# Side-chain chemistry of a nanobody interface with acylphosphatase

A surface that mixes leucines and isoleucines with lysines and glutamates poses a chemical problem: a binder must cover the nonpolar groups without stranding the charges between them. Such a site, formed by a helix and adjoining strands, was examined on an acylphosphatase from the Patescibacteria group. Nothing was measured, and all structures and binding outcomes were computer predictions.

Target sequence: MKHLDILLSGRVQGVGLRYQAKETADKLGLYGCARNLNDGGVFIEAEGNKSSLNQFLEWLKSSPGISEIKESEISESKIKGYREFQIY

Starting nanobody: QVQLQESGGGLVQPGGSLRLSCAASGSDFYYSDMGWYRQAPGKQREQVATISALDSIKYADSVKGRFTISRDNAKNTVYLQMNSLKPEDTAVYYCNARLGSGSPGGGNSWGQGTQVTVSS

The two are predicted to dock like this:
Amino acid sequence: MKHLDILLSGRVQGVGLRYQAKETADKLGLYGCARNLNDGGVFIEAEGNKSSLNQFLEWLKSSPGISEIKESEISESKIKGYREFQIY
Amino acid sequence: QVQLQESGGGLVQPGGSLRLSCAASGSDFYYSDMGWYRQAPGKQREQVATISALDSIKYADSVKGRFTISRDNAKNTVYLQMNSLKPEDTAVYYCNARLGSGSPGGGNSWGQGTQVTVSS
């Protein structure tokens, strides 16, 4: 059980990324959230088992939809105990 | 933390090729940005090539078209294919793993380095 903080930069807002992140997380049994940041980035918190998190990261590598992920920063932090994946 | 072990260095003639490998151990390889850096005697360590956790790649201008970085997450390994080697590529090459600043025990992890010498 791990918690990842995922910071994305590039063409990541206004392209459906947060919704697709929720769909993907729901399929993988991951909980957390996705939110737009004031600087134009997207911040994702994802909690779950290692295998599901790795698959979520593989999905992000595809630059889902019309998104274009130019930069990323991934950090591990404490489990918060999310029970669903929400968009903000 | 990621522990890193480089291999594949050695002595090669100009125009030759080497493939460096960096075996990573520890739990965080999938989430880490990985890179190769080099340091020649009397010089500062410089970035050679980086590959992010999401496979975004950057190269130093001096190696573009000659070096290729790749990662194999199944083997926890990062590679540097070095072609058309020149004497100026002579250096100790270091593997690096980076996690975001918020991670417990975060920051840079470095290998011990592997010597690459390009000489007639």
């Amino acid at each position: 059980m791990k918690h990842l903080d995922i910071l994305l930069s590039g063409r990541v807002q206004g392209v459906g990324l947060r919704y697709q992140a929720k769909e993907t997380a729901d399929k993988l049994g991951l909980y957390g959230c996705a939110r737009n940041l004031n600087d134009g980035g997207v911040f994702i918190e994802a909690e779950g088992n290692k295998s599901s998190l790795n698959q979520f990261l593989e999905w992000l590598k595809s630059s889902p939809g019309i998104s274009e992920i130019k930069e990323s920063e991934i950090s591990e932090s404490k489990i918060k105990g999310y029970r669903e994946f929400q968009i903000y | 933390q990621v522990q890193l072990q480089e291999s594949g260095g050695g002595l090669v003639q100009p125009g030759g090729s080497l493939r460096l490998s960096c075996a990573a151990s520890g739990s965080d390889f999938y989430y880490s940005d990985m890179g190769w850096y080099r340091q020649a005697p009397g010089k500062q360590r410089e970035q050679v090539a980086t590959i992010s956790a999401l496979d975004s790649i950057k190269y130093a201008d001096s190696v573009k078209g000659r070096f290729t970085i790749s990662r194999d997450n199944a083997k926890n390994t990062v590679y540097l294919q070095m072609n058309s080697l020149k004497p100026e590529d002579t250096a100790v090459y270091y593997c690096n793993a980076r996690l975001g600043s918020g991670s417990p025990g975060g920051g840079n992890s470095w290998g011990q380095g592997t010597q690459v010498t390009v000489s007639s």

Numbering ran sequentially along each chain and followed no antibody scheme. Initially, the binder's CDR1 loop lay near target Leu4 and Leu57, CDR2 reached target Lys61 and Glu71, and CDR3 followed the strand carrying target Ile74 and Glu76. A script chose the mutations, all in the binder, and each mutant was compared with the incumbent, the best design up to that point.

## p.Gly102Arg

Gly102, in CDR3, only grazed target Glu76. The computed result for p.Gly102Arg was tighter binding, and the mutant became the incumbent. The arginine lay against target Asp5, Phe43 and Ser75, with a salt bridge to Asp5 and a backbone hydrogen bond to Ser75. Binder Ser101 also gained a hydrogen bond to target Glu73. A long, positively charged side chain probably reached surface that glycine had left uncovered.

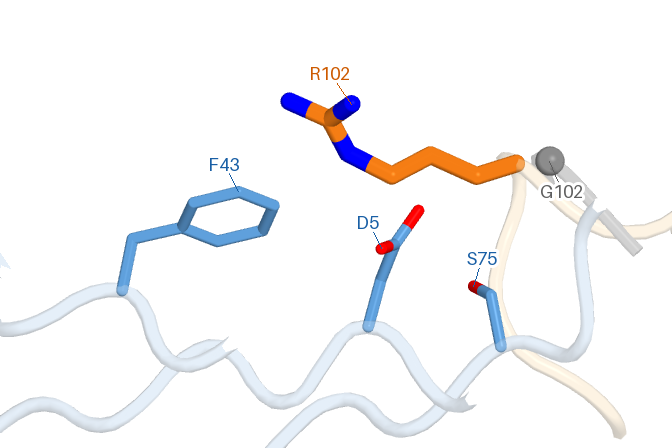
The p.Gly102Arg site, with the old residue gray, the new side chain orange and target Asp5, Phe43 and Ser75 blue. Here and below, any dashes link polar atoms that lie close in one sampled model; the text counts only contacts that most of the models share.

## p.Tyr30Asn/p.Tyr31Arg/p.Ser52Lys

In CDR1, Tyr30 rested on target Asn54 and Leu57, while Tyr31 touched target Lys2, Leu4 and Ile74 and hydrogen-bonded to Glu76. Ser52, in CDR2, brushed target Ser72. For this mutant, predicted binding was far lower, and no reliable arrangement emerged. Removing aromatic rings while adding positive charge near the target's lysines may have been responsible.

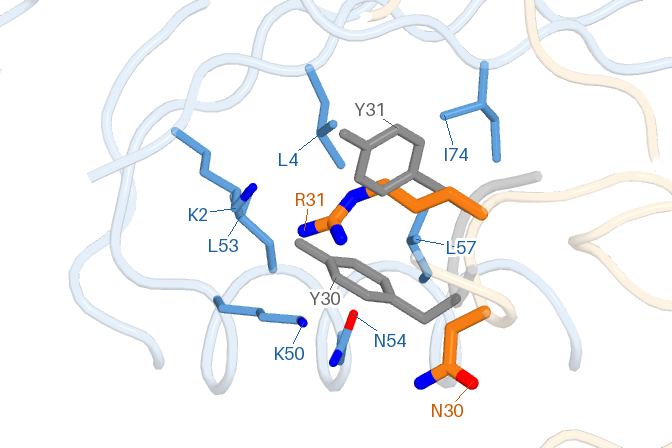
The p.Tyr31Arg and p.Tyr30Asn sites with target Lys2, Leu4, Lys50, Asn54 and Leu57.

## p.Tyr30Ser/p.Tyr31Val/p.Lys58Gln

The same tyrosines were replaced, together with CDR2 Lys58, which formed a salt bridge with target Glu71. The prediction was a probable impairment. Val31 still touched target Leu4 and Ile74, but Ser30 and Gln58 found no lasting partners. Reduced coverage and the missing charge pair were both plausible causes.

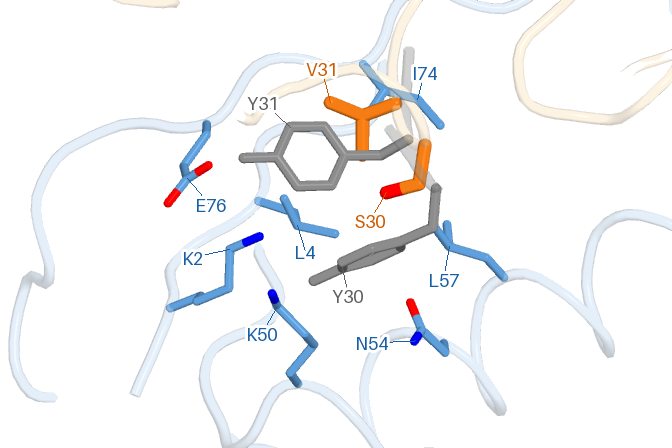
The p.Tyr31Val and p.Tyr30Ser sites with target Leu4, Asn54, Leu57 and Ile74.

## p.Tyr31Phe/p.Asp33Glu

Tyr31 donated a hydrogen bond to target Glu76, whereas Asp33 scarcely reached target Ser72. Weaker binding was computed for the pair. Phe31 settled among target Lys2, Leu4, Lys50, Leu53 and Leu57, and Glu33 made no stable contact. The ring may have needed a hydrogen-bond donor, although the mutation at 33 could also have contributed.

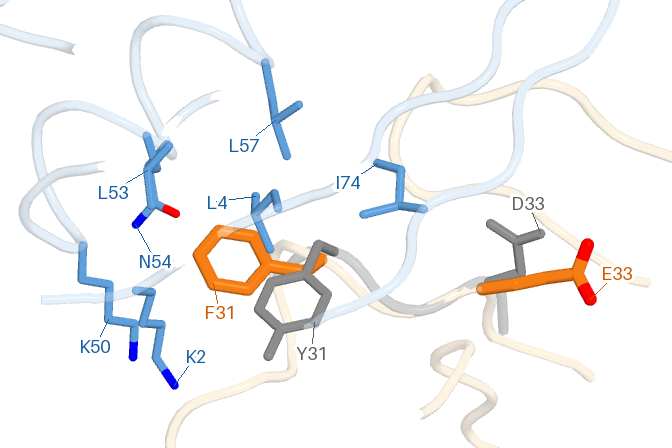
The p.Tyr31Phe and p.Asp33Glu sites with target Lys2, Leu4, Lys50, Leu53 and Leu57.

## p.Tyr31Lys/p.Ser101Phe

Tyr31 covered target Lys2 and Leu4, and CDR3 Ser101 hydrogen-bonded to target Glu73. For this mutant, expected binding was much lower, and the complex could not be modelled with confidence. Lysine may have been repelled by target Lys2, while phenylalanine lacked the serine hydroxyl.

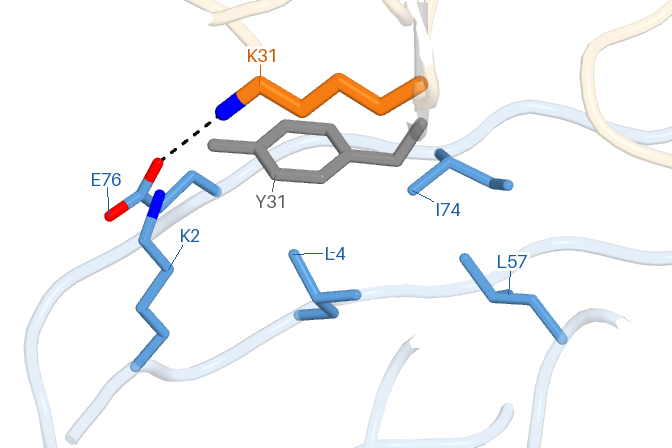
The p.Tyr31Lys site with target Lys2, Leu4, Leu57, Ile74 and Glu76.

## p.Arg102Ser/p.Ser103Val

Arg102 spanned target Asp5, Phe43 and Ser75, and Ser103 hydrogen-bonded to the backbone of target Glu76. Modelling indicated a probable impairment. Ser102 paired its backbone with target Glu76, and Val103 met target Glu76, Ser77 and Lys78. Binder Gly100 switched its backbone partner from target Ile74 to Glu76, suggesting that the loop had slid to a less favorable position along the strand.

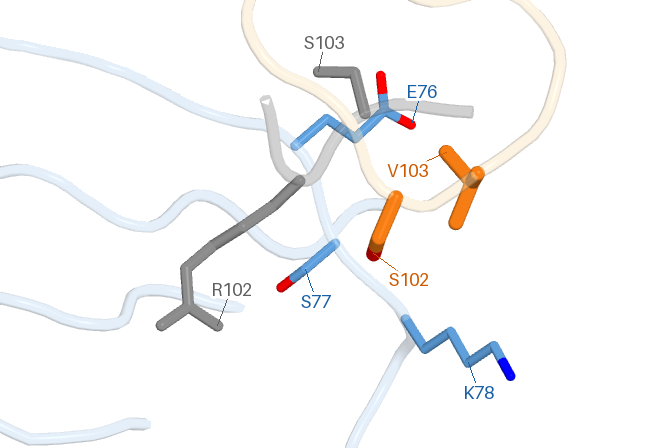
The p.Arg102Ser/p.Ser103Val sites with target Glu76, Ser77 and Lys78, the old binder superimposed on the new pose.

## p.Tyr30Gln

Tyr30 leaned on Asn54 and Leu57 of the target helix. Computed binding for p.Tyr30Gln was essentially unaltered, and the incumbent stayed. Gln30 hydrogen-bonded to target Asn54, and binder Ala53 gained contact with target Ile74. A polar interaction could apparently stand in for this ring.

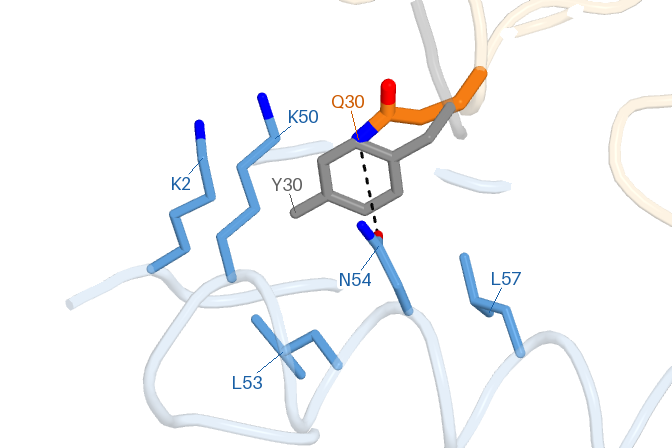
The p.Tyr30Gln site with target Lys50, Asn54 and Leu57.

## p.Tyr30Glu/p.Tyr31Trp/p.Ala53Val

The tyrosines covered the area around target Leu4 and Leu57, while CDR2 Ala53 lightly touched target Lys61 and Ile74. For this mutant, predicted binding was higher, making it the incumbent. Glu30 formed a salt bridge with target Lys50, and both Glu30 and Trp31 hydrogen-bonded to target Asn54. Trp31 also lay against target Lys2, Leu4, Lys50, Leu53 and Glu76, and Val53 took over from binder Leu54 against target Ile74. Charge pairing, a broader ring and added nonpolar bulk may each have helped, but their effects were not separated.

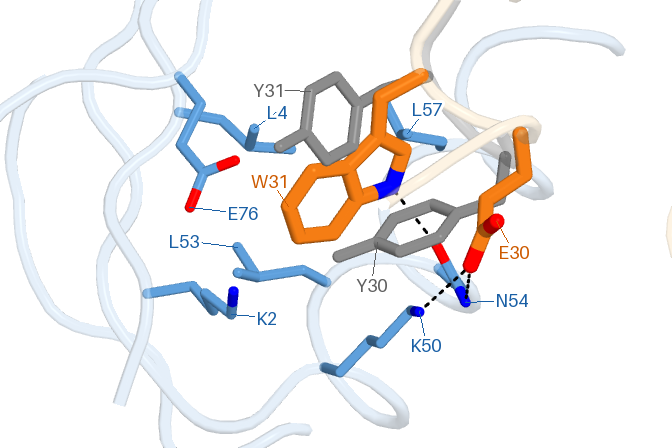
The p.Tyr31Trp and p.Tyr30Glu sites with target Lys2, Leu4, Lys50, Leu53 and Asn54.

## p.Leu99Gly

Leu99, in CDR3, made only marginal contact with target Ile74. The computed effect was a probable impairment. Gly99 kept that marginal contact, but binder Gly100 lost a backbone hydrogen bond to target Ser75. Any effect was probably indirect, through the shape of the loop.

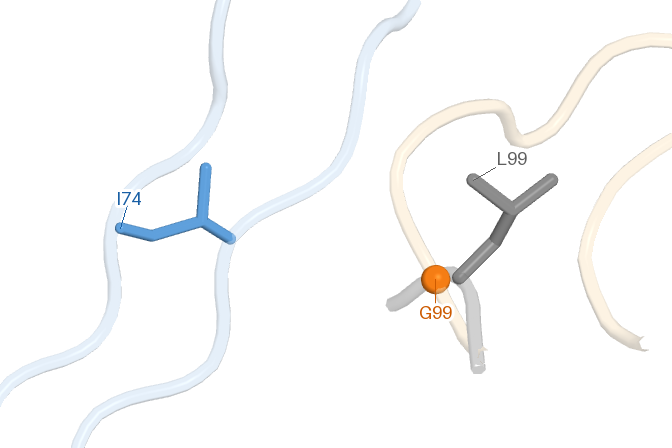
The p.Leu99Gly site with target Ile74.

## p.Asp28Asn/p.Ser52Asn/p.Leu54His

CDR1 Asp28 formed salt bridges with target Lys2 and Lys50, despite lying near the like-charged Glu76. Ser52 skimmed target Ser72, and CDR2 Leu54 nestled among target Leu57, Leu60, Lys61 and Ser72. Far weaker binding was computed, with no dependable placement of the binder. Neutralizing the acid and putting a polar ring among the leucines could both have been costly.

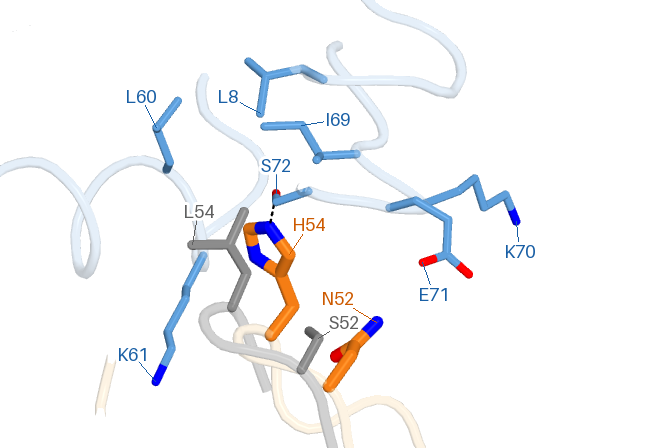
The p.Leu54His and p.Ser52Asn sites with target Leu60, Lys61, Glu71 and Ser72.

## p.Ser56Gly/p.Leu99Gly

CDR2 Ser56 and CDR3 Leu99 just reached target Lys70 and Ile74, respectively. For this pair, predicted binding was much lower. Gly56 had no persistent contact, Gly99 still grazed target Ile74, and binder Ser103 lost its hydrogen bond to target Glu76. These modest changes did not explain so large a decline, though the glycines may have loosened both loops.

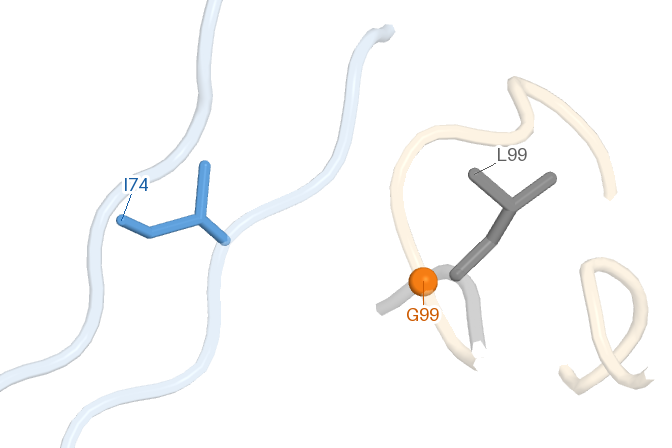
The p.Leu99Gly site of this mutant with target Ile74.

## p.Asp28Glu/p.Ser101Asn

Asp28 bridged target Lys2 and Lys50, and Ser101 hydrogen-bonded to target Glu73. The predicted outcome was a probable impairment. Glu28 paired only with target Lys50, Asn101 lost the bonding to target Glu73, and binder Arg102 withdrew from target Phe43. Although charge and polarity were conserved, the longer side chains seemed to fit less well.

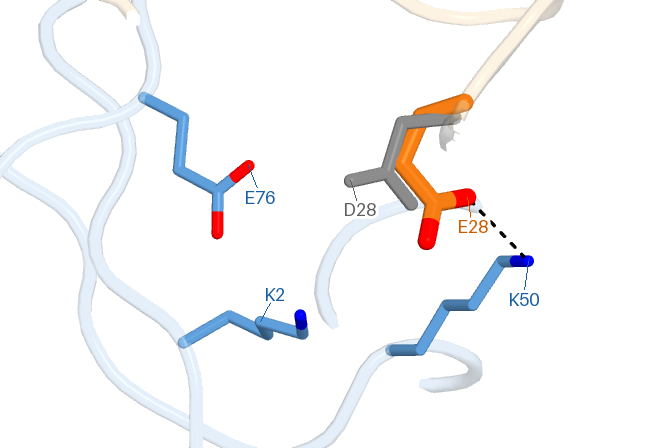
The p.Asp28Glu site with target Lys2, Lys50 and Glu76.

## p.Ser32Tyr

Ser32, in CDR1, had no regular contact with the target. Computed binding for p.Ser32Tyr was about the same, and the mutation was not retained. Tyr32 likewise stayed off the target, which probably accounted for the lack of effect, although binder Glu30 now rested against target Asn54.

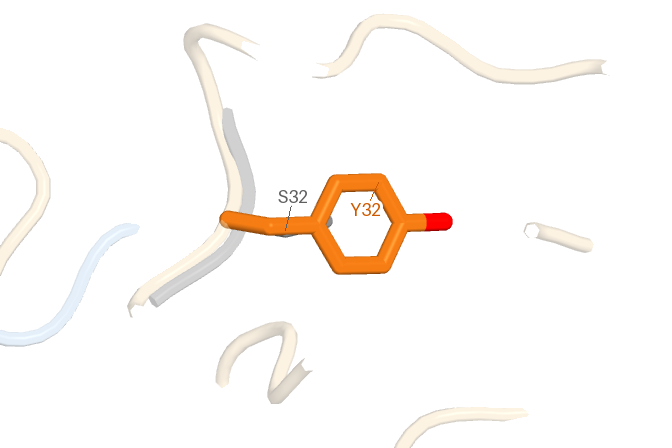
The p.Ser32Tyr site, with no target residue near enough to be drawn.

## p.Arg102Val/p.Pro104Lys

Arg102 still lay across target Asp5, Phe43 and Ser75, though without its earlier salt bridge. Pro104 brushed target Glu76 and Ser77. For this mutant, modelled binding was far lower. Neither new residue held on to the target, and binder Ser103 lost its bond to target Glu76. Valine was probably too short, and removing proline may have relaxed the loop.

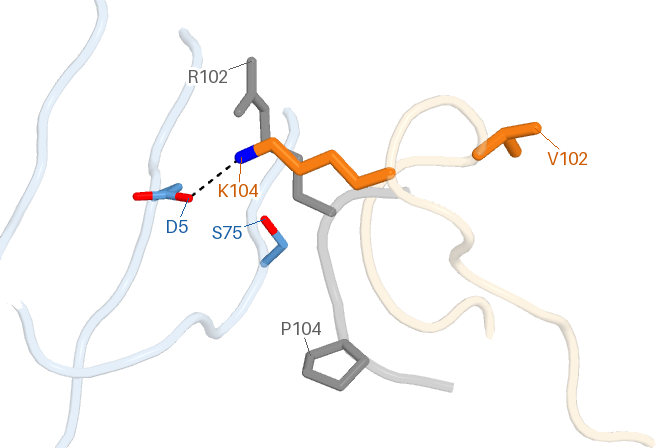
The p.Arg102Val/p.Pro104Lys sites with target Asp5 and Ser75, the old binder superimposed on the new pose.

## p.Glu30Ser/p.Trp31Tyr/p.Ser103Ala

Glu30 paired with target Lys50, Trp31 filled the area around target Leu4 and Leu53, and Ser103 bonded to the backbone of target Glu76. A probable impairment was predicted. Tyr31 touched target Lys2, Leu4 and Leu57 and hydrogen-bonded to Asn54, but Ser30 had no partner and Ala103 merely rested on target Ser75. Binder Gly100 also lost its backbone bonds to the strand, so both loops may have contributed.

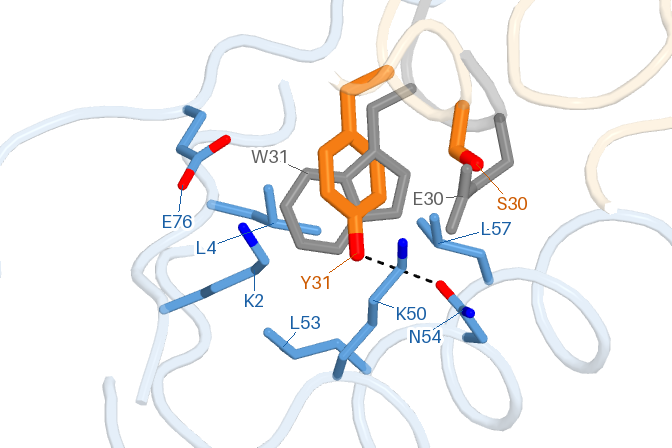
The p.Trp31Tyr and p.Glu30Ser sites with target Lys2, Leu4, Lys50, Asn54 and Leu57.

## p.Ser56Glu/p.Leu99Phe/p.Arg102His

Ser56 and Leu99 were at the fringes of target Lys70 and Ile74, while Arg102 covered target Asp5, Phe43 and Ser75. Much weaker binding was computed. Glu56 met target Lys70 and Glu71 and hydrogen-bonded to Ser72, but Phe99 made no lasting contact and His102 moved to target Ser77. Binder Gly100 lost its backbone bonds, so displacement of CDR3 probably outweighed the new CDR2 contacts.

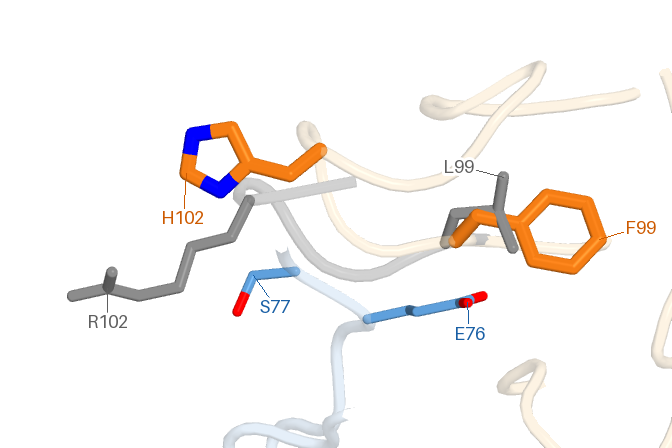
The p.Arg102His and p.Leu99Phe sites with target Glu76 and Ser77, the old binder superimposed on the new pose.

## p.Ser32Tyr/p.Leu99Gly

Ser32 stood clear of the target, and Leu99 grazed target Ile74. For this pair, predicted binding was higher, and the mutant became the incumbent. Tyr32 remained out of contact, Gly99 stayed marginal, and binder Gly100 again lost its bond to target Ser75. The contacts did not explain the gain. Since one mutation had been neutral alone and the other unfavorable, they may have compensated for each other within the binder.

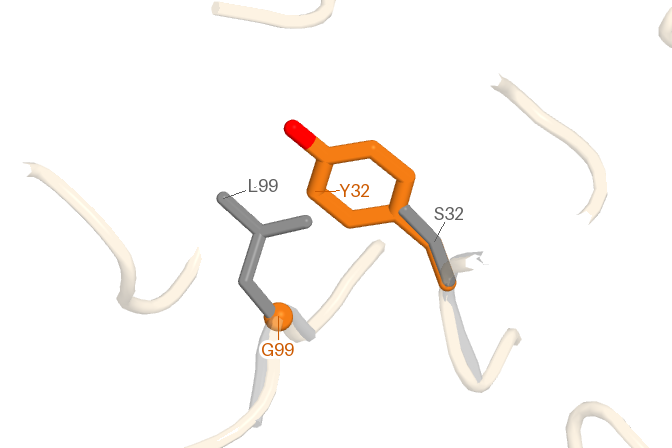
The p.Leu99Gly and p.Ser32Tyr sites, with no target residue near enough to be drawn.

## p.Ser52Met/p.Lys58Met/p.Arg102Lys

Ser52 lay at the edge of target Ser72, Lys58 paired with target Glu71, and Arg102 covered target Asp5, Phe43 and Ser75. The prediction was a probable impairment, and a large one, with no trustworthy complex. Lysine kept the charge at 102 but lacked arginine's flat guanidinium group. Crowding at 52 or the loss of charge at 58 could equally have mattered.

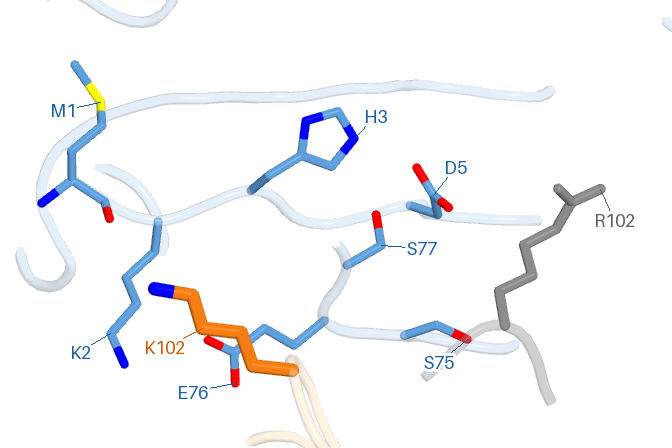
The p.Arg102Lys site with target Asp5, Ser75 and Glu76, the mutant superimposed on the earlier design's pose.

## p.Ser52His/p.Gly100Asn/p.Arg102Thr

Ser52 bordered target Ser72, Gly100 paired its backbone with target Ile74, and Arg102 extended to target Asp5 and Phe43. Far weaker binding was computed, and the binder's position was uncertain. A side chain at 100 may have hindered backbone pairing, while threonine lacked arginine's reach and histidine added bulk at 52.

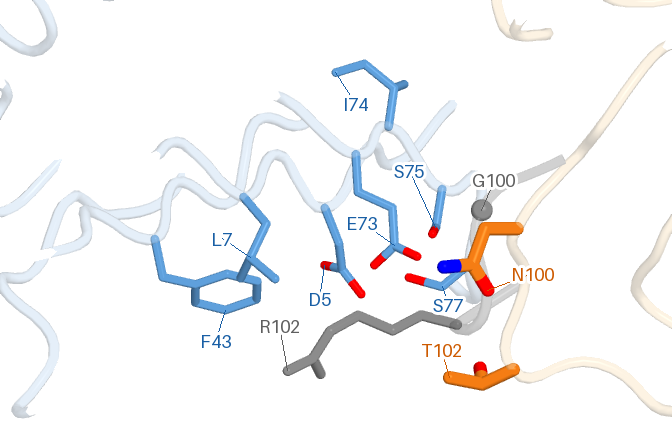
The p.Arg102Thr and p.Gly100Asn sites with target Asp5, Phe43, Ile74 and Ser75, the mutant superimposed on the earlier design's pose.

## The resulting design and the preferences of the site

The best design carried p.Tyr30Glu/p.Tyr31Trp/p.Ser32Tyr/p.Ala53Val/p.Leu99Gly/p.Gly102Arg. Its interface was modelled with confidence, and its predicted binding was far better than that of the starting nanobody.

Final sequence: QVQLQESGGGLVQPGGSLRLSCAASGSDFEWYDMGWYRQAPGKQREQVATISVLDSIKYADSVKGRFTISRDNAKNTVYLQMNSLKPEDTAVYYCNARGGSRSPGGGNSWGQGTQVTVSS

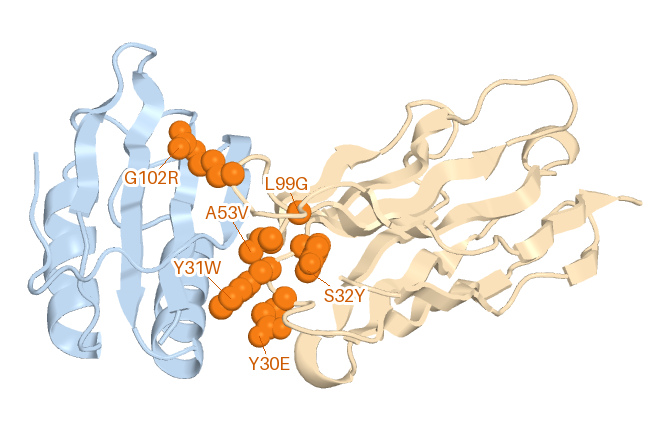
The final complex, with the target pale blue, the binder pale orange and side chains differing from the start as orange spheres.

In CDR1, the predictions favored acids at 28 and 30, facing the target's Lys2 and Lys50, and an aromatic hydrogen-bond donor at 31, over target Leu4 and Leu53. In CDR2, they favored nonpolar Val53 against target Ile74 and Leu54 against target Leu57 and Leu60, along with binder Asp55 and Lys58 opposite target Lys61 and Glu71. In CDR3, they favored Gly100 and serines at 101 and 103, hydrogen-bonded along the target strand from Glu73 to Glu76, with Arg102 reaching target Asp5 and Phe43. Only the arginine's benefit was isolated by a single mutation; the other preferences were inferred from combined mutations or persistent contacts.

The predictions disfavored mutants with a positive charge at binder position 31, a larger residue at 52, a neutral residue at 58, or any tested replacement of Arg102. Gly99 was favored only alongside Tyr32, and was disfavored without it.